Reshaping a nanobody against a DUF302 protein

The target is a DUF302 domain-containing protein from Alphaproteobacteria: MSFQQRISIMRFLRICFLVLFCSTPAWAAETPAIEGTRVFQSALTFDEFLLRLKASIAAHKMGIVAEACADCGARKIGVEIAKNRVVMIYHPRFAVRMLKASIAAGIEAPLRLYVAEQKNGTQLTYRLPSFTFAPYGVQDLDAMAYELDGIFEKIVADTLK

The starting nanobody is: EVQLVESGGGVVQPGGSLRLSCAASGFIFSRDDMHWVRQAPGKGPEWVSSIFGVSGATLYADSVKGRFTISRDNSKNTLYLQMNSLRPEDTALYYCARTSPRRGPIIGGNPYFDYSSQGTLVTVSS

Predicted starting complex, target first:
């Protein structure tokens, strides 16, 4: 930034509206992804997004072990909440590779993709495999996690096409 | 120190094309996800496109799908945006941004990115 001259160009008006420059925090107030996660926004409806996501998981040769439906559980106790799903994915080859590298790392599987309904679309969140496995300090886990990072990227990119 | 320098902006007629470049230095370019963001006069930043560091997979905002192409050349530490079939509503300051794996962006929403670029102005008008 060669100069802060934008303020000088906006001369008279800037003096009265120094407080109005705080309006930029509104977009900064949109929650950034927490460390070690990726967050994606889509205009697709929840049901359409979830259908595409499951098709993409299969196309990238990953399996779905289970899904958790918190809104299903809430409805059983008379509470309505926005639709959401934790989609739990795996592949036996990665499971074997992980456990050979570290039995303790088994707590991190199955890996998870979180889908949540929003007012005007759907949000996807996942933890980066490389972030999840890094604390173990095991070279073979880091190599596996890097490969999984790429697989997650491709799954999401195909879902959002 | 991280530096991002955009170039390739200018004035173009509707239906025309421009290619933006972003020269990067001060970080491991091939590891980072890279993004294009634009800001039209009087509006907030709008996410345009992303390319992932690991897979090279690409994502586009609906407003630019089929018209814009993001790419990168890791040997030159350069990010590109090929913009075709330009429209007056594409008029904006365009800038590139990076995120590291440690702090993921909110892609497709209001952008939150680590960036230090100055931007390049694209004007689409008759």
């Amino acid at each position: 930034m060669s100069f802060q001259q934008r303020i000088s160009i906006m001369r008279f008006l800037r003096i009265c509206f120094l407080v109005l420059f705080c309006s930029t925090p509104a977009w900064a107030a949109e929650t950034p992804a927490i460390e070690g996660t990726r967050v994606f926004q889509s205009a697709l409806t929840f049901d359409e997004f979830l259908l595409r996501l499951k098709a993409s998981i299969a196309a990238h040769k990953m399996g779905i072990v289970a899904e958790a439906c918190a809104d299903c559980g809430a409805r059983k106790i008379g509470v309505e909440i926005a639709k959401n799903r934790v989609v739990m994915i795996y592949h036996p080859r990665f499971a074997v590779r992980m456990l050979k590298a570290s039995i303790a790392a088994g707590i991190e599987a199955p890996l998870r993709l979180y889908v949540a309904e929003q007012k005007n679309g759907t949000q996807l969140t996942y933890r980066l495999p490389s972030f999840t496995f890094a604390p173990y300090g095991v070279q073979d886990l880091d190599a596996m996690a890097y490969e999984l990072d790429g697989i997650f990227e491709k799954i999401v990119a195909d879902t959002l096409k | 120190e991280v530096q991002l320098v955009e170039s390739g902006g200018g004035v173009v007629q509707p239906g025309g094309s421009l290619r933006l470049s972003c020269a990067a230095s001060g970080f491991i370019f091939s590891r980072d996800d890279m993004h294009w963001v634009r800001q039209a006069p009087g509006k907030g930043p709008e996410w345009v496109s992303s390319i992932f560091g690991v897979s090279g997979a690409t994502l586009y905002a609906d407003s630019v799908k089929g018209r814009f192409t993001i790419s990168r050349d890791n040997s030159k530490n350069t990010l590109y945006l090929q913009m075709n079939s330009l429209r007056p509503e594409d008029t904006a300051l365009y800038y590139c941004a990076r995120t590291s794996p440690r702090r993921g962006p909110i892609i497709g929403g209001n952008p939150y990115f680590d960036y230090s670029s100055q931007g390049t102005l694209v004007t689409v008008s008759s």

The site joins a target strand, T37 to Q41, with a helical face running from Y146 to L160. Binder residues 52 to 59 lie along the helix, while a long binder loop meets the strand around I107. Numbering is sequential along each chain and follows no antibody scheme.

All structures are computed, and every outcome is a prediction from a modeled interface score, not a measurement. Each design makes substitutions in the parent sequence, the best nanobody so far, and is compared with it.

Problem: How does V54L/A57K/Y112M fare?

Solution: It ranks far lower. In the parent, V54 rests on target Y146, D149 and G150, A57 grazes target E153 and A157, and Y112 meets target P32. The variant cannot be placed reliably, so crowding by the longer side chains is only a guess.

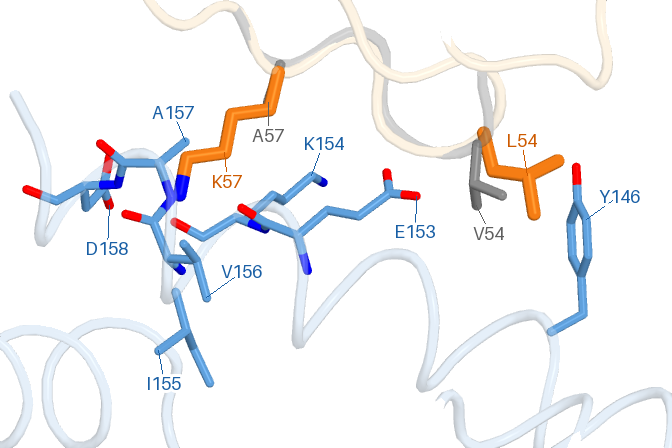
V54L/A57K is overlaid on the parent pose near target Y146, E153 and A157, with old side chains gray, new ones orange and target residues blue. Throughout, dashed lines are the polar contacts of just the one model drawn; the discussion ignores those that don't recur across predictions.

Problem: What comes of F52Y/V54R/P111Y?

Solution: The design is far inferior by the score. Binder F52 originally packs against target R38, F40 and E153, and P111 brushes target W27. All three substitutions add bulk, but no dependable pose shows which is responsible.

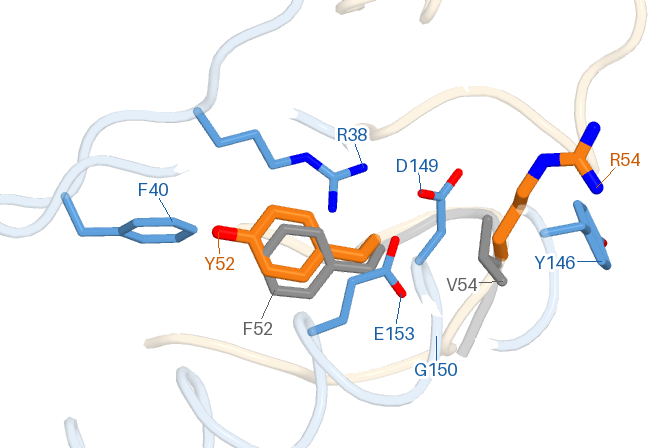
F52Y/V54R is overlaid on the parent pose beside target R38, F40 and Y146.

Problem: Where does V54T/P111A rank?

Solution: It ranks higher and becomes the parent sequence. Threonine retains valine's branched shape and its packing on target Y146 and D149, adding a hydroxyl that may suit this polar patch. A111 makes no lasting contact, and the pose shifts. Either substitution could account for the gain.

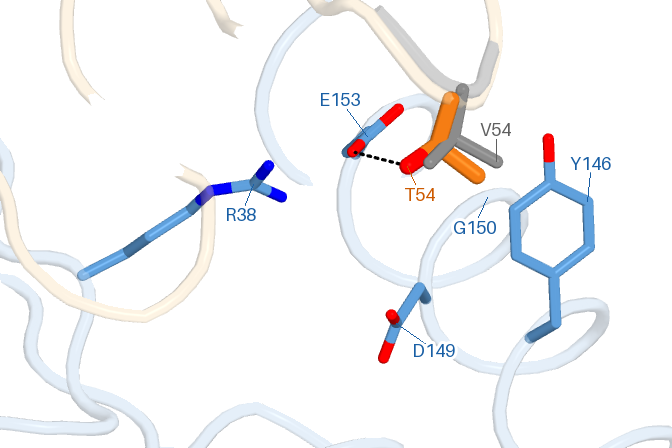
V54T is shown with target Y146, D149 and G150.

Problem: What does I106S do?

Solution: It ranks lower. Binder I106 packs against target V39, whereas serine only skims V39 and Q41. The cost probably comes from losing a hydrophobic contact on the strand.

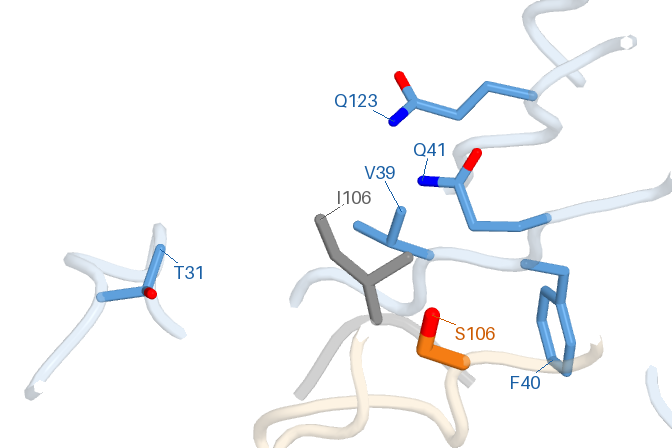
I106S appears beside target V39, F40 and Q41.

Problem: How does T54N/G108S compare?

Solution: It ranks about level, and the parent stays. N54 and S108 form hydrogen bonds to the backbones of target Y146 and Q41, respectively. Packing on target D149 and A29 disappears, perhaps offsetting those bonds.

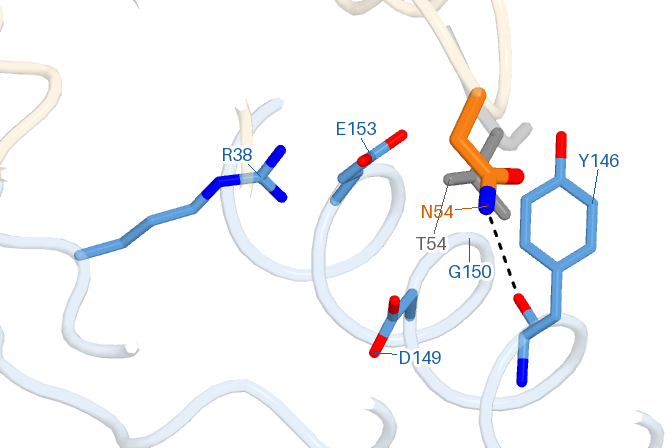
T54N is shown near target Y146 and D149.

Problem: What follows from T54E/S55L/A111L?

Solution: The design ranks far lower, with no trustworthy pose. Binder S55 nestles against target G150, E153 and K154 and hydrogen-bonds to E153, while A111 has no stable partner. Leucine removes the serine hydroxyl, and E54 would bring negative charge near target D149. Both are plausible causes.

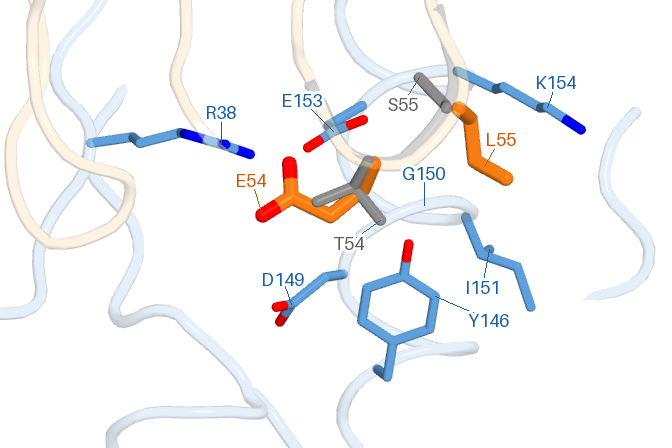
T54E/S55L is overlaid on the parent pose near target D149, G150 and E153.

Problem: What happens with F52H?

Solution: This single substitution is far inferior by the score and leaves no reliable pose. Histidine is smaller and more polar than phenylalanine, and apparently cannot replace its packing on target R38, F40 and E153.

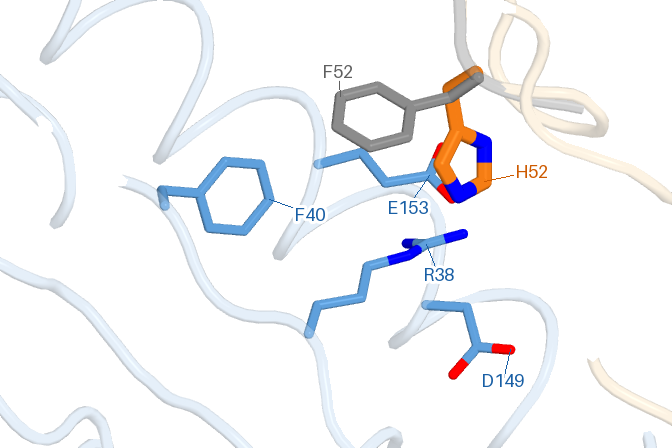
F52H is overlaid on the parent pose among target R38, F40 and E153.

Problem: How does R102V/F113M rank?

Solution: It ranks lower. Position 102 loses its backbone hydrogen bond with target G36, and binder I107 loses one with target V39, suggesting a displaced loop. Neither residue at 113 holds a target contact, though an indirect effect is possible.

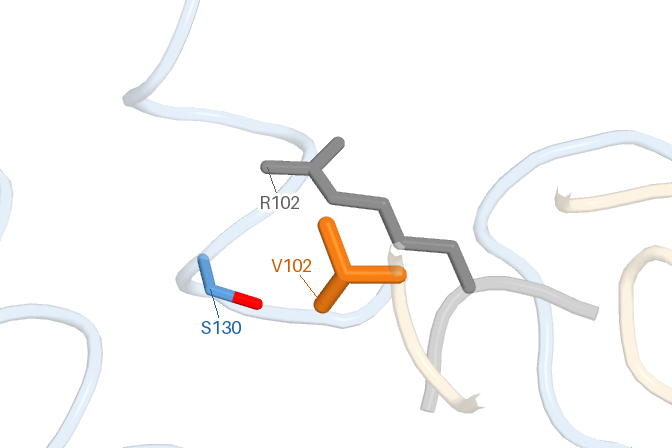
R102V appears near target S130, with the parent overlaid on the new pose.

Problem: What is the effect of P101R/G104V/P105L?

Solution: The design is superior by the score and is carried forward. Three glancing contacts become substantial. Binder R101 forms a salt bridge with target D149, hydrogen-bonds to S130 and R38, and packs on L128 and Y146. Binder V104 rests on target A33 and T37, and L105 pairs its backbone with target T37 and V39. Replacing proline frees a backbone NH, which probably helps this pairing, although the gain belongs to the set.

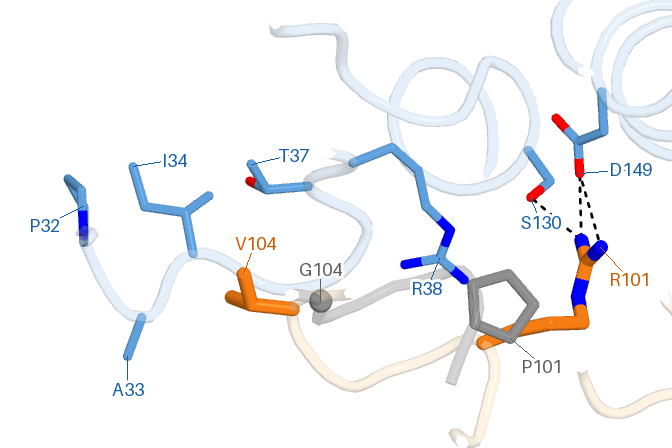
P101R/G104V is shown with target A33, T37, S130 and D149.

Problem: Where does R102N/I106G/Y112Q land?

Solution: It is inferior by the score. N102 keeps target E35 but loses F131 and the G36 bond. G106 exchanges packing on target W27, A28 and V39 for a backbone bond to V39, and Q112 gives up target T24. New contacts elsewhere in the loop seem insufficient to compensate.

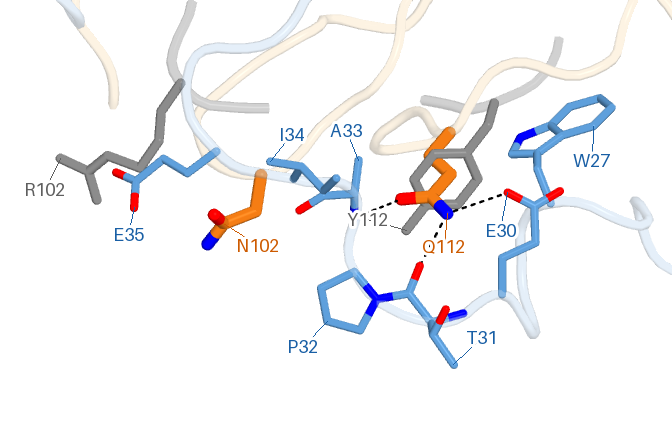
R102N/Y112Q appears near target E30, A33 and E35, with the parent overlaid on the new pose.

Problem: What does G109P change?

Solution: It ranks higher and joins the parent sequence. Glycine only brushes target Q41, whereas proline packs against it, and the backbone of binder N110 gains a hydrogen bond to the same residue. Proline's rigidity may hold this stretch in a suitable shape.

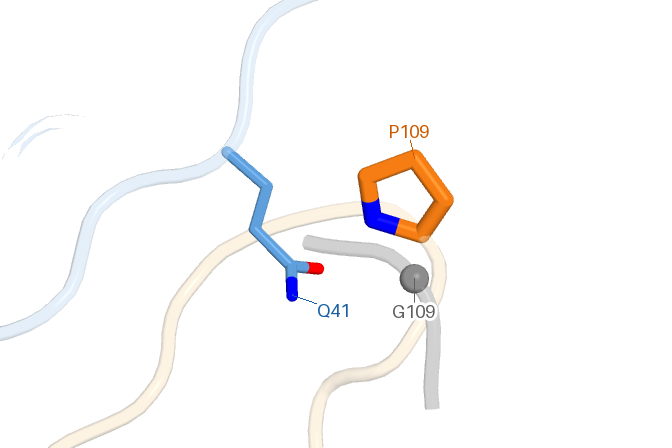
G109P is shown beside target Q41.

Problem: How does R102A/G108L fare?

Solution: It ranks far lower. A102 retains the backbone bond with target G36 but loses arginine's salt bridge to E35 and its packing on E35 and F131. L108, like glycine, hardly reaches target Q41. Binder R101, V104 and P109 also lose contacts, suggesting a disturbance throughout the loop.

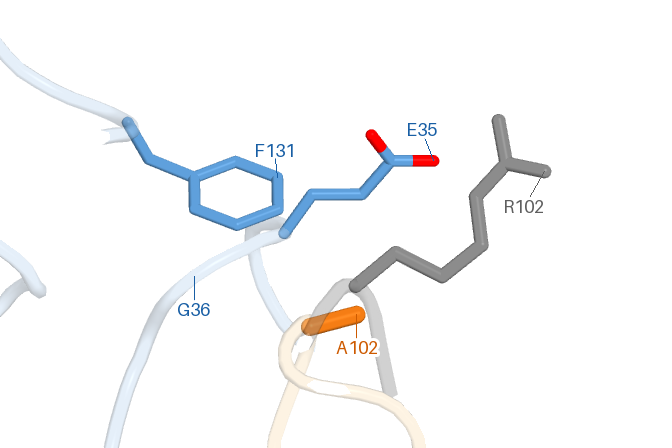
R102A is shown with target E35, G36 and F131.

Problem: What results from T54N/R101G/P109L?

Solution: The design is far inferior by the score and adopts a different pose. G101 loses arginine's whole network, including the bridge to target D149, while N54 and L109 have no steady partners. Since T54N is tolerated alongside G108S, the loop substitutions are the likelier causes.

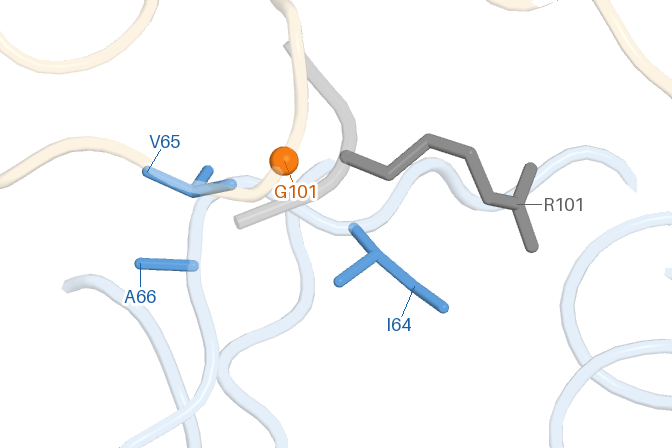
R101G appears near target I64, V65 and A66, with the parent overlaid on the new pose.

Problem: How does S55K/R101K/R102K compare?

Solution: It ranks far lower. K55 loses serine's hydrogen bonds to target E153. K101 bridges to target E153 instead of D149, drops the S130 bond and approaches the positive R38. K102 lacks the salt bridge to target E35. Lysine may be a poor stand-in for arginine's broad, hydrogen-bonding tip, though S55K could also explain the fall.

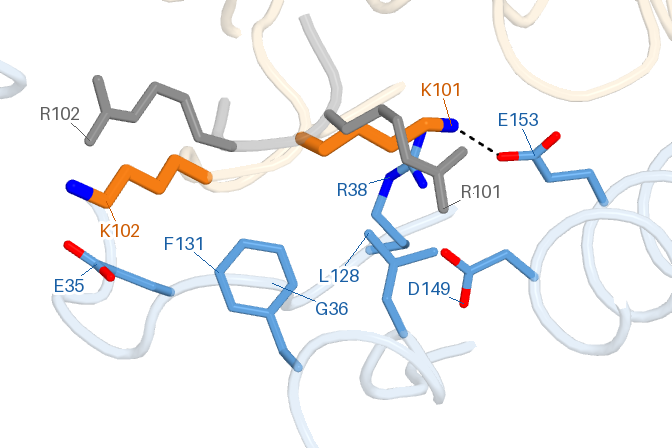
R101K/R102K is shown with target E35, R38, D149 and E153.

Problem: What happens with L105P?

Solution: Restoring this proline is far inferior by the score. The backbone bonds with target T37 and V39 vanish, as does packing on R38. Proline cannot donate a backbone hydrogen bond, which likely breaks the strand pairing.

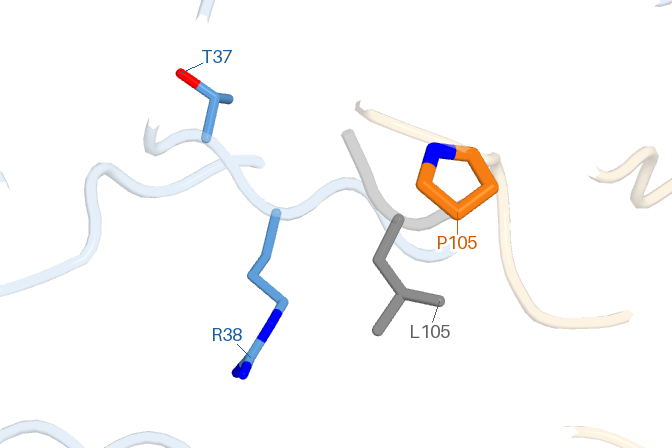
L105P appears beside target T37 and R38.

Problem: Where does F52V/R103K/I106E rank?

Solution: It ranks far lower and has no credible pose. In the parent, F52 packs on target F40 and E153, the R103 backbone bonds to target R38, and I106 contacts target W27 and V39. Removing the ring or putting charge against that hydrophobic pair could each be costly.

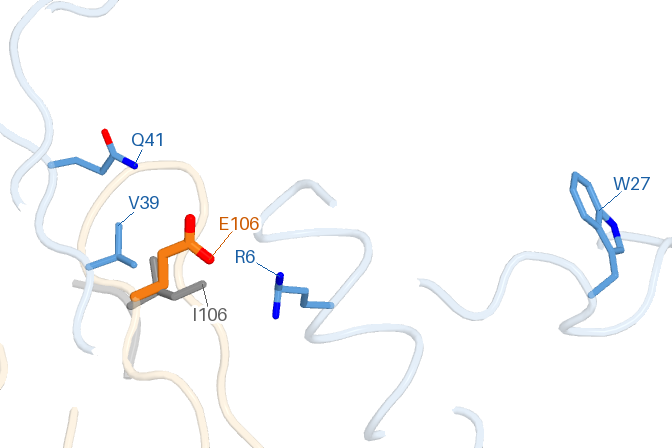
I106E is shown near target W27, V39 and Q41.

Problem: What does I107F do?

Solution: It is inferior by the score. Phenylalanine keeps isoleucine's backbone bonds with target V39 and Q41 and its packing on F40, so local contacts do not explain the result. The cost may lie in the shifted pose, where binder R101 loses its bond to target R38 and nears that like charge.

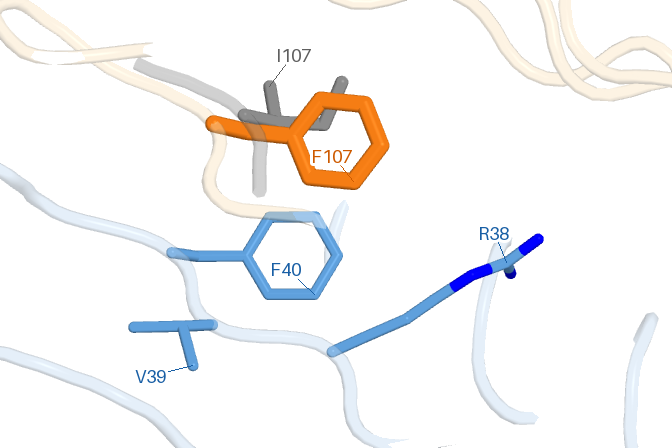
I107F is shown with target R38, V39 and F40.

Problem: How does S55G/R101K/I107F fare?

Solution: It ranks far lower, and its placement is uncertain. The substitutions alter residues that hold target E153, D149 and the strand, respectively. I107F is unfavorable alone, and losing the serine hydroxyl or the arginine tip may deepen the drop.

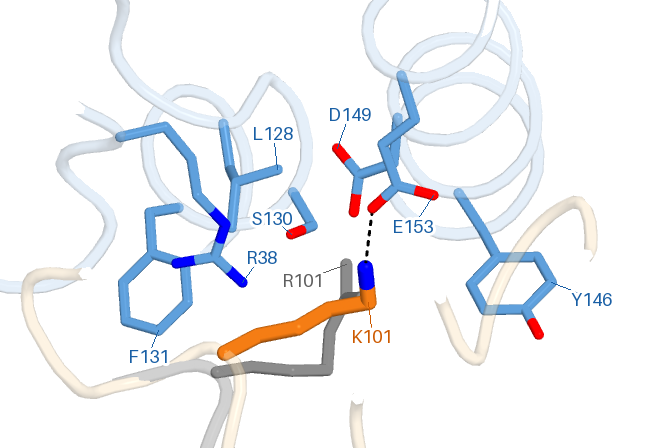
R101K appears among target R38, S130, D149 and E153.

The best design carries V54T/P101R/G104V/P105L/G109P/P111A and ranks far higher than the start, with a confidently predicted interface: EVQLVESGGGVVQPGGSLRLSCAASGFIFSRDDMHWVRQAPGKGPEWVSSIFGTSGATLYADSVKGRFTISRDNSKNTLYLQMNSLRPEDTALYYCARTSRRRVLIIGPNAYFDYSSQGTLVTVSS

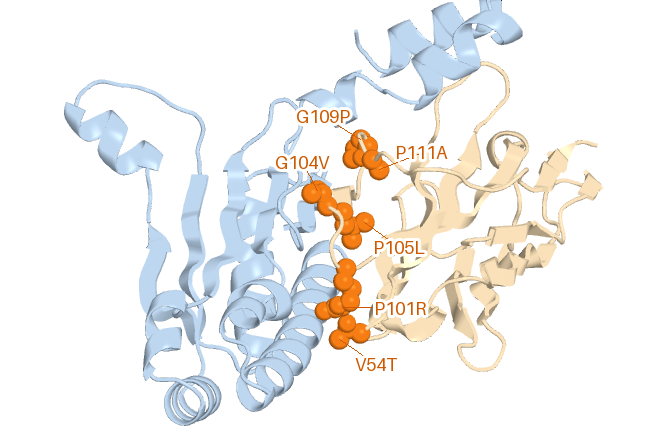
The whole final complex has the target in pale blue, the binder in pale orange and the side chains that differ from the start as orange spheres.

The predictions favor a binder loop that pairs with the target strand, using the backbones of positions 105 and 107 to hold target T37, V39 and Q41. Aliphatic side chains suit this stretch, as in binder V104, L105, I106 and I107, with proline at 109 against target Q41. Arginines at 101 and 102 reach target D149 and E35, although their support comes from combined substitutions. Along the helix, the favored binder has phenylalanine at 52 against target F40 and E153, and compact polar residues at 54 and 55.

The clearest things to avoid in the binder are proline at 105 and histidine at 52, followed by serine at 106 and phenylalanine at 107. With less certainty, the predictions also disfavor long or charged side chains at 54 and 55 and the replacement of R101 or R102.